# Fitting a minibinder to ribosome-binding factor A

We began with a 70-residue minibinder whose first helix lay across the target, ribosome-binding factor A from a Clostridiales bacterium. The following loop and the second helix touched the target alongside it.

Target sequence: MSFRIDRLNSEMRKVIADVIDNKIKDPRVTQMVSVTNVEVAKDLKTAKVYLSIFGDEDKCKATFEAIRNAAGFIRKELSVAFSEIRSVPSLEFKLDTSMQYSSKIESILEDIKNGGGNNGN

Starting binder: SEEEQLRQALKQIEYKITQDQLSEKSVKILAKYYKKYSEEIEEYFKERLKSPEDKEKFEKFLEKVKKELQ

Predicted starting complex, target first:
């Protein structure tokens, strides 16, 4: 049911963010990470996890790889948090660059709406 | 550029405020910019945060940022 999947997506997003910020102790996770979306497949076997990572590209790539390599640990923490689920989905991590693109688009749209003047300072 | 990086950081921190994902890394990142850009940072969040809860989260977060600078 789509309502149950949407709620699962939202709750997994919160738990994964907490695990990345507070429970992964790998020193290669150096950059600020946001979990922007979680898409659990309808069969509950897989989930796509979208990460936005702030900082220099090289450090972002290293942080992303460290998180990907920690997928087993993250899955374990999810099974603890979601004990009512018989098997938590396997995780596929994706980079999300939409915050960079969205910030640029918002600046452009703000100029259009205000006629090039008033931005609410 | 530093200003472009600041805009990206502010966008992500705004998301983290609304989604309860603020972290120690968030504090350290904003602290790097706050000494130089404090007025721009405060104006950005004053304009964009609408709910009383998000405003309170921002104020508590900003106190941590200021302590990081000490």
């Amino acid at each position: 049911m789509s309502f149950r999947i949407d709620r699962l997506n939202s709750e997994m997003r919160k738990v994964i963010a907490d695990v990345i910020d507070n429970k992964i102790k790998d020193p290669r996770v150096t950059q600020m990470v946001s979990v922007t979306n979680v898409e659990v497949a309808k069969d509950l076997k897989t989930a796509k996890v979208y990460l936005s990572i702030f900082g220099d590209e090289d450090k972002c790539k290293a942080t992303f790889e460290a998180i990907r390599n920690a997928a087993g640990f993250i899955r374990k923490e999810l099974s603890v948090a979601f004990s009512e689920i018989r098997s938590v989905p396997s995780l596929e991590f994706k980079l999300d660059t939409s915050m960079q693109y969205s910030s640029k688009i918002e600046s452009i749209l703000e100029d259009i709406k205000n006629g090039g003047g008033n931005n609410g300072n | 550029s530093e200003e472009e990086q600041l805009r990206q950081a502010l966008k992500q921190i705004e998301y983290k405020i609304t989604q309860d994902q603020l972290s120690e890394k968030s504090v350290k990142i904003l602290a790097k910019y706050y000494k130089k850009y404090s007025e721009e940072i405060e104006e950005y969040f004053k304009e964009r945060l609408k709910s009383p809860e998000d405003k309170e989260k921002f104020e508590k977060f900003l106190e941590k940022v200021k302590k990081e600078l000490q």

The first helix met the target's strand at Ser34 to Thr36, its loop residues Met32 and Phe54, and its helix around Met99. Every structure, and every verdict on whether binding rose, fell or held, came from computation rather than measurement. Each variant was built on the best design so far, which we called the parent.

## 1. Binder position 21

The first variant had asparagine in place of Gln21, a loop residue that rested on the target's Ala17 and hydrogen-bonded to its Val35 backbone. Scoring the substitution suggested essentially unchanged binding, so the parent stayed. The shorter amide bonded to the target's Asp21 instead, perhaps trading one polar contact for another of similar worth.

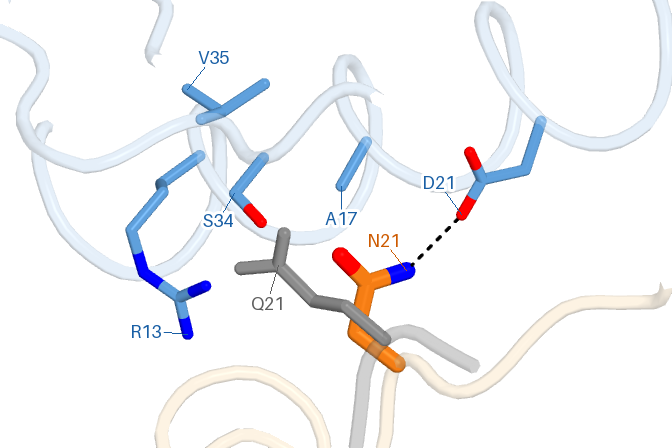
Asparagine in place of Gln21 near target Ala17, Asp21 and Val35, with the old side chain gray, the new one orange and target residues blue. Only one of the repeated predictions is pictured each time, with dashes for its possible hydrogen bonds; the text follows the consensus of the predictions, so the two can differ.

## 2. Binder positions 15, 16 and 29

Next came serine in place of Tyr15, arginine in place of Lys16 and leucine in place of Ile29. The tyrosine had covered the target's Ser34 to Thr36 and Met99, the lysine its Met32 and Ser34, and the isoleucine its Met32 and Phe54.

Taken together, these were predicted to bind far less tightly, and we kept the parent. No reliable pose emerged. Losing the broad aromatic ring was a plausible cause, though the substitutions could not be separated.

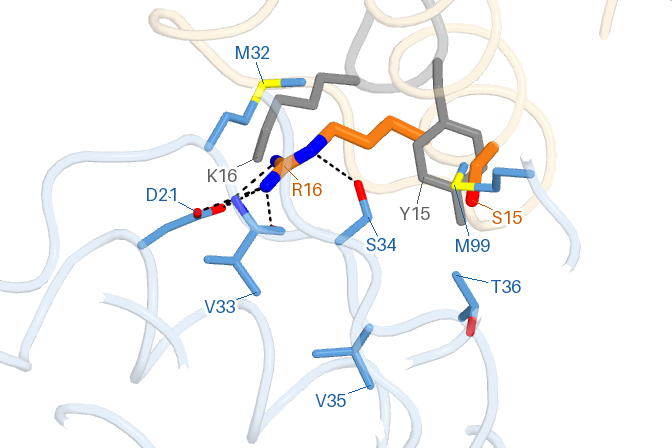
Serine in place of Tyr15 and arginine in place of Lys16, beside target Met32 to Thr36.

## 3. Binder positions 11, 12 and 47

This variant had valine in place of Lys11, tyrosine in place of Gln12 and glutamine in place of Glu47. Lys11 had formed a salt bridge with the target's Glu106, Gln12 had hydrogen-bonded to its Ser34 and Ser52, and Glu47 had grazed its Gly120.

The predicted effect on affinity was strongly detrimental, so none was retained. The binder shifted, both new first-helix residues met the target's Phe54, and binder Tyr15 lost its backbone hydrogen bond. A bulky ring at position 12 may have helped displace the helix.

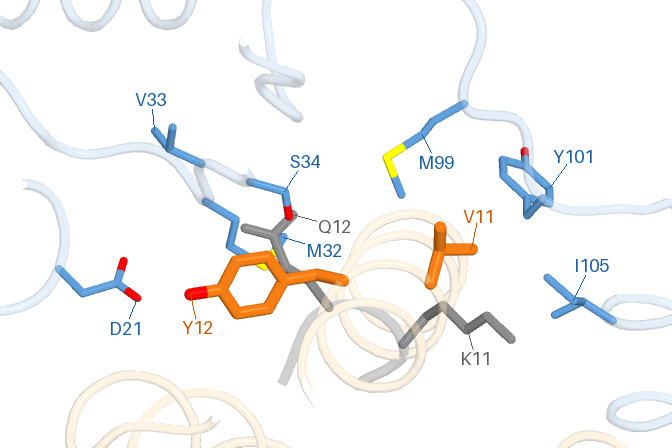
Valine in place of Lys11 and tyrosine in place of Gln12, with target Met32, Ser34, Met99 and Tyr101.

## 4. Binder position 47

We then saw methionine in place of Glu47, the second-helix residue that just brushed the target's Gly120. For this binder, modelled association was disfavored relative to the parent, which remained. The methionine found no lasting partner on the target, and the contacts did not explain the decline.

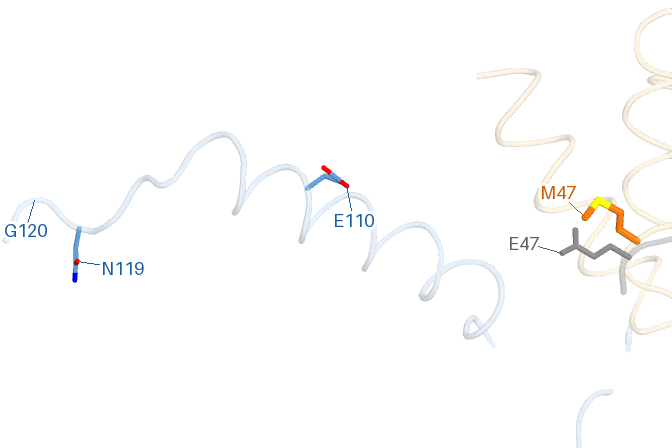
Methionine in place of Glu47, shown with target Glu110, Asn119 and Gly120.

## 5. Binder position 11

Here we had glutamine in place of Lys11, which lay against the target's Met99 and Ser103 while pairing with its Glu106. The computed strength of binding shrank, and the variant was set aside. Glutamine retained only the Ser103 contact. It probably suffered from offering neither a positive charge for Glu106 nor enough hydrocarbon for Met99.

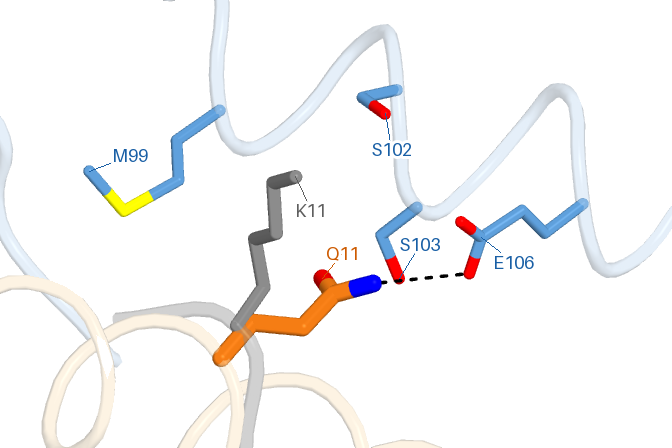
Glutamine in place of Lys11, near target Met99, Ser103 and Glu106.

## 6. Binder position 9

The next substitution put leucine in place of Ala9, whose methyl group touched the target's Phe54. Relative to the parent, it was predicted to favor complex formation, and this variant became the new parent.

Leucine met the same ring, presumably burying more of its nonpolar surface. Farther along, binder Lys25 gained a hydrogen bond to the target's Val29 backbone.

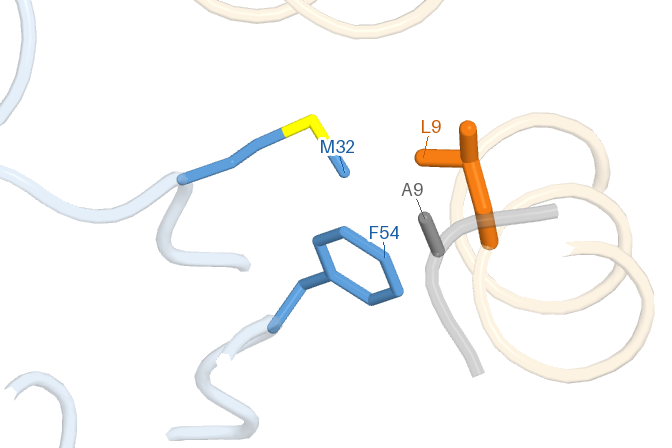
Leucine in place of Ala9, beside target Met32 and Phe54.

## 7. Binder position 33

On the second helix came leucine in place of Tyr33, which made only glancing contact with the target's Phe54. Scoring suggested much poorer binding, so tyrosine stayed.

Leucine made no persistent target contact, and binder Lys11 lost a hydrogen bond to the target's Ser102. These small changes hardly explained so large a drop. The tyrosine may have helped brace the binder's helices.

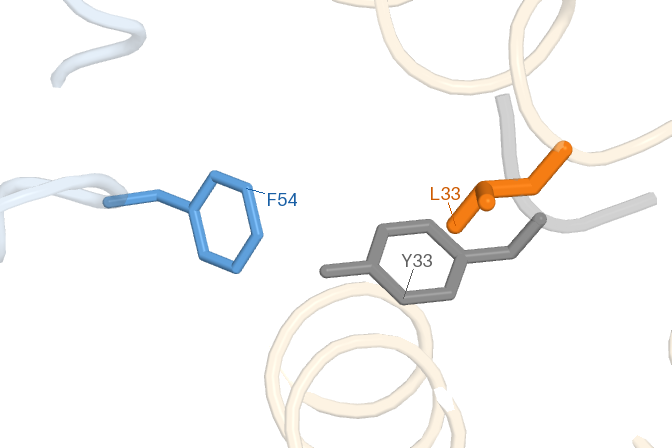
Leucine in place of Tyr33, shown with target Phe54.

## 8. Binder positions 5, 12 and 21

This variant combined tyrosine in place of Gln5, asparagine in place of Gln12 and tryptophan in place of Gln21. Gln5 had skimmed the target's Phe54, Gln12 had bonded to its Ser34 and Ser52, and Gln21 to its Val35 backbone.

Taken as a set, they were expected to bind far less tightly and were discarded. The complex could not be modelled with confidence. Asparagine may have been too short to reach the serines, but either new ring could also have been responsible.

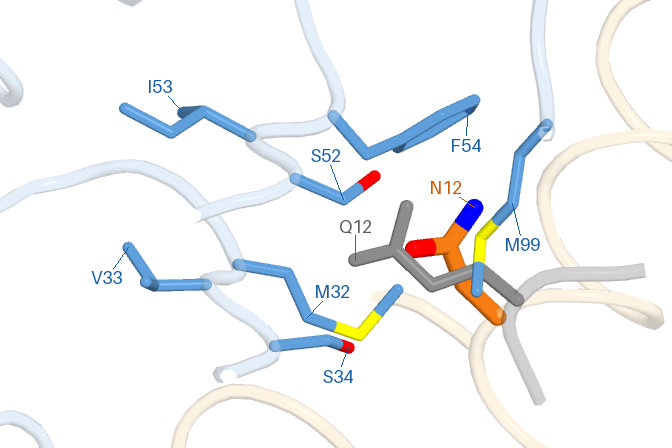
Asparagine in place of Gln12, among target Met32, Ser34, Ser52 and Met99.

## 9. Binder position 16

Next was alanine in place of Lys16, which lay on the target's Met32 and Ser34 and hydrogen-bonded to its Val33 backbone. The predicted effect on affinity was beneficial, and alanine joined Leu9 in the parent.

Alanine scarcely reached Met32, but binder Gln12 gained hydrogen bonds to the target's Met32 and Ser52 backbone, and binder Gln5 settled against Phe54. Removing a long, charged side chain may have let the helix seat better.

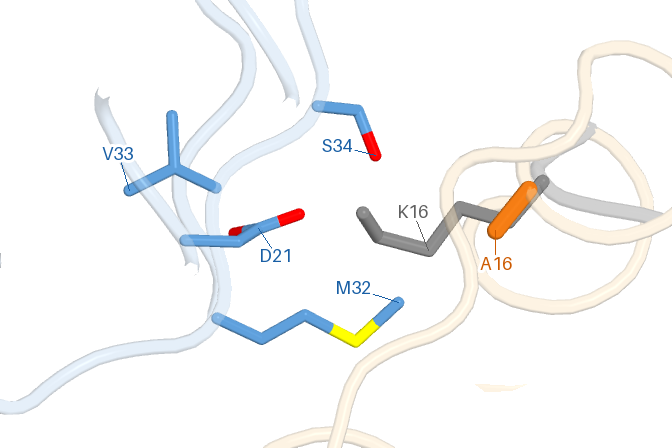
Alanine in place of Lys16, near target Asp21, Met32, Val33 and Ser34.

## 10. Binder position 11

Then came leucine in place of Lys11, which in this parent touched the target's Ser102 and Ser103 and paired with its Glu106. Modelled association was on par with the parent, so lysine stayed.

Leucine gave up the salt bridge and leaned on the target's Met99. Nonpolar packing apparently made up for the lost charge, something glutamine had not offered.

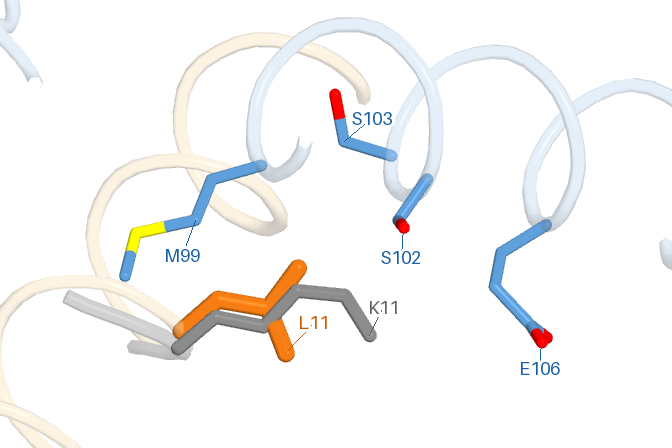
Leucine in place of Lys11, with target Met99, Ser102, Ser103 and Glu106.

## 11. Binder position 12

This variant had histidine in place of Gln12, whose hydrogen bonds reached the target's Ser34 and Ser52 and the backbone at Met32 and Ser52. Predicted binding strength fell, and the parent was kept.

Histidine still fitted against Met32 and Met99 and bonded to Ser52, but the Ser34 and backbone bonds disappeared. A rigid ring probably could not reproduce the geometry of glutamine's flexible amide.

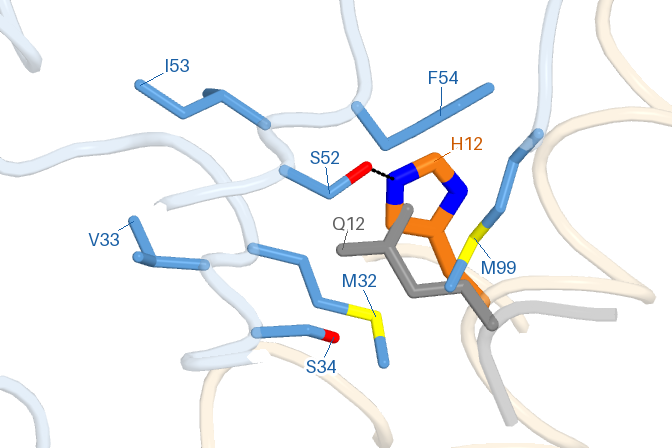
Histidine in place of Gln12, among target Met32, Ser34, Ser52, Phe54 and Met99.

## 12. Binder positions 19, 25 and 39

Here we had asparagine in place of Gln19, arginine in place of Lys25 and lysine in place of Glu39. Gln19 had hydrogen-bonded to the target's Arg13, Lys25 had rested on its Thr30 and Met32, and Glu39 had no regular partner there. The combination was computed to favor complex formation, and all three were carried forward.

Asn19 kept the Arg13 bond, and Lys39 stayed clear of the target. Arg25 formed a salt bridge with the target's Asp21 and bonded to its Ile20 and Gln31 backbone. Arginine's forked tip suited those oxygen atoms, although no variant isolated its contribution.

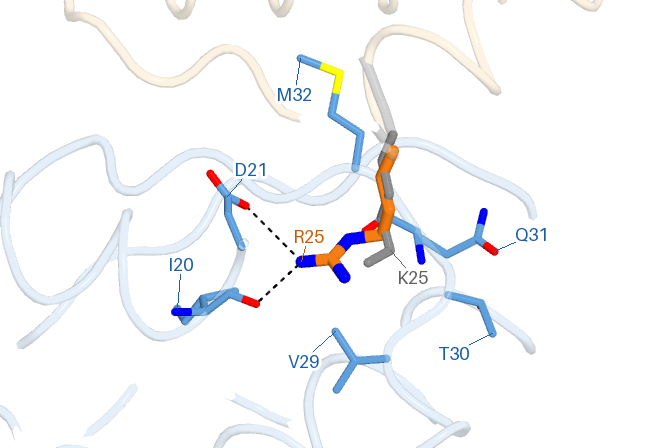
Arginine in place of Lys25, with target Ile20, Asp21, Thr30 and Gln31.

## 13. Binder positions 7, 11 and 15

This variant carried alanine in place of Arg7, leucine in place of Lys11 and phenylalanine in place of Tyr15. Arg7 had bonded to the target's Ser107, Lys11 had paired with its Glu106, and Tyr15 had bonded to its Arg13 and the Val35 and Thr36 backbone.

Scoring suggested about the same binding, and the parent stood. Those polar links vanished, but Phe15 preserved the ring's packing, Leu11 met the target's Met99, and Ala7 touched its Ile105, Ile108 and Leu109. New nonpolar contacts may have offset the losses.

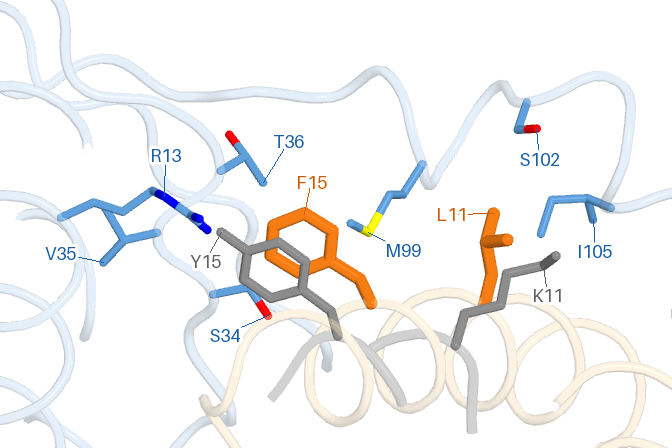
Leucine in place of Lys11 and phenylalanine in place of Tyr15, near target Arg13, Ser34 to Thr36 and Met99.

## 14. Binder position 15

Next came methionine in place of Tyr15, whose ring spanned the target's Ser34 to Thr36 and Met99. Taken alone, this substitution was predicted to bind far less tightly, and it was dropped.

Methionine touched only Thr36, and binder Asn19 lost its bond to the target's Arg13. Since phenylalanine had been tolerated in combination, the flat ring seemed more important than the hydroxyl.

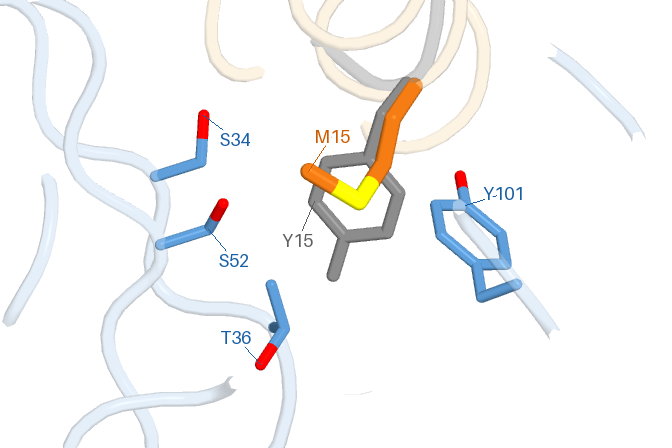
Methionine in place of Tyr15, with the old binder laid onto the new pose beside target Ser34, Thr36, Ser52 and Tyr101.

## 15. Binder position 8

We then had isoleucine in place of Gln8, which lay against the target's Phe54, Met99 and Gln100. No real effect on affinity was expected, and glutamine stayed.

Isoleucine kept the Phe54 and Gln100 contacts and the binder's backbone hydrogen bond to the target's Ser103. That bond needed no particular side chain, which may explain the tolerance.

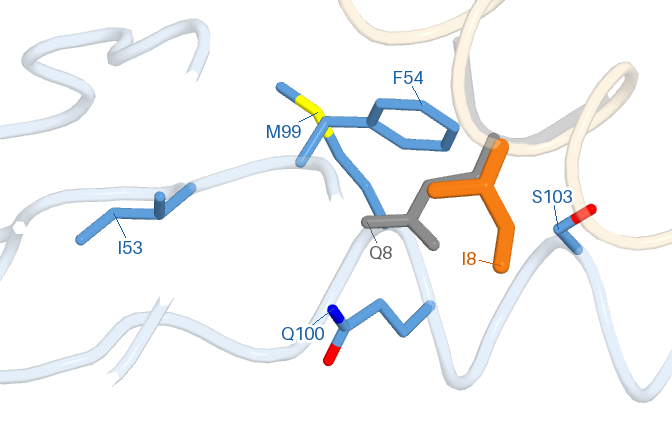
Isoleucine in place of Gln8, near target Phe54, Met99, Gln100 and Ser103.

## 16. Binder position 9

This variant had glutamate in place of Leu9, which sat against the target's Phe54. Its modelled association was strongly disfavored, so leucine remained.

Glutamate touched the target's Met32 instead, and binder Gln5 also came away from Phe54. A carboxylate was probably costly to bury in this oily patch.

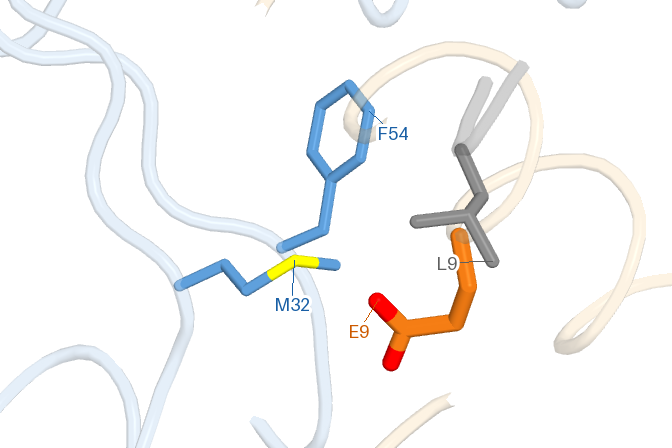
Glutamate in place of Leu9, beside target Met32 and Phe54.

## What the target wanted

The best design was variant 12, carrying Leu9, Ala16, Asn19, Arg25 and Lys39. It had a confidently modelled interface and was predicted to bind far better than the start.

Final binder: SEEEQLRQLLKQIEYAITNDQLSERSVKILAKYYKKYSKEIEEYFKERLKSPEDKEKFEKFLEKVKKELQ

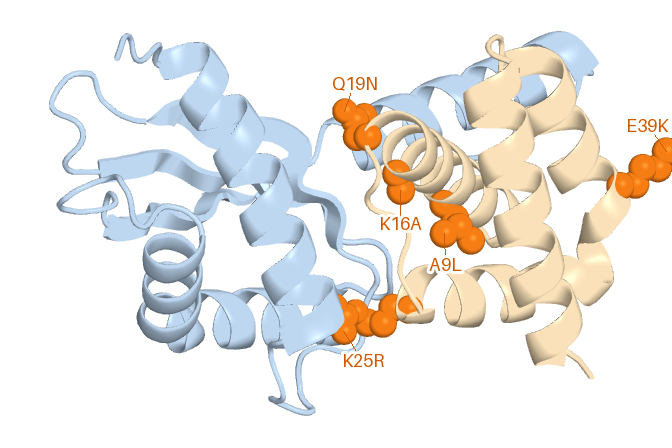
The whole final complex, with the target pale blue, the binder pale orange and side chains that differ from the start as orange spheres.

The predictions favored nonpolar cover for the target's Met32 and Phe54, supplied by binder Leu9, Ile13 and Ile29. Along the target's strand, they favored glutamine at binder position 12 for its hydrogen bonds, an aromatic ring at 15 and a small residue at 16. Arginine at 25 suited the target's Asp21 and nearby backbone, though the evidence came from a combined variant.

Binder position 11 accepted either lysine reaching the target's Glu106 or leucine covering its Met99, while positions 8 and 21 each tolerated an alternative. The predictions argued against a negative charge at 9, glutamine at 11, a ring at 12 and loss of the ring at 15. They also favored keeping binder Tyr33 and Glu47, whose sparse contacts understated the computed cost of replacing them.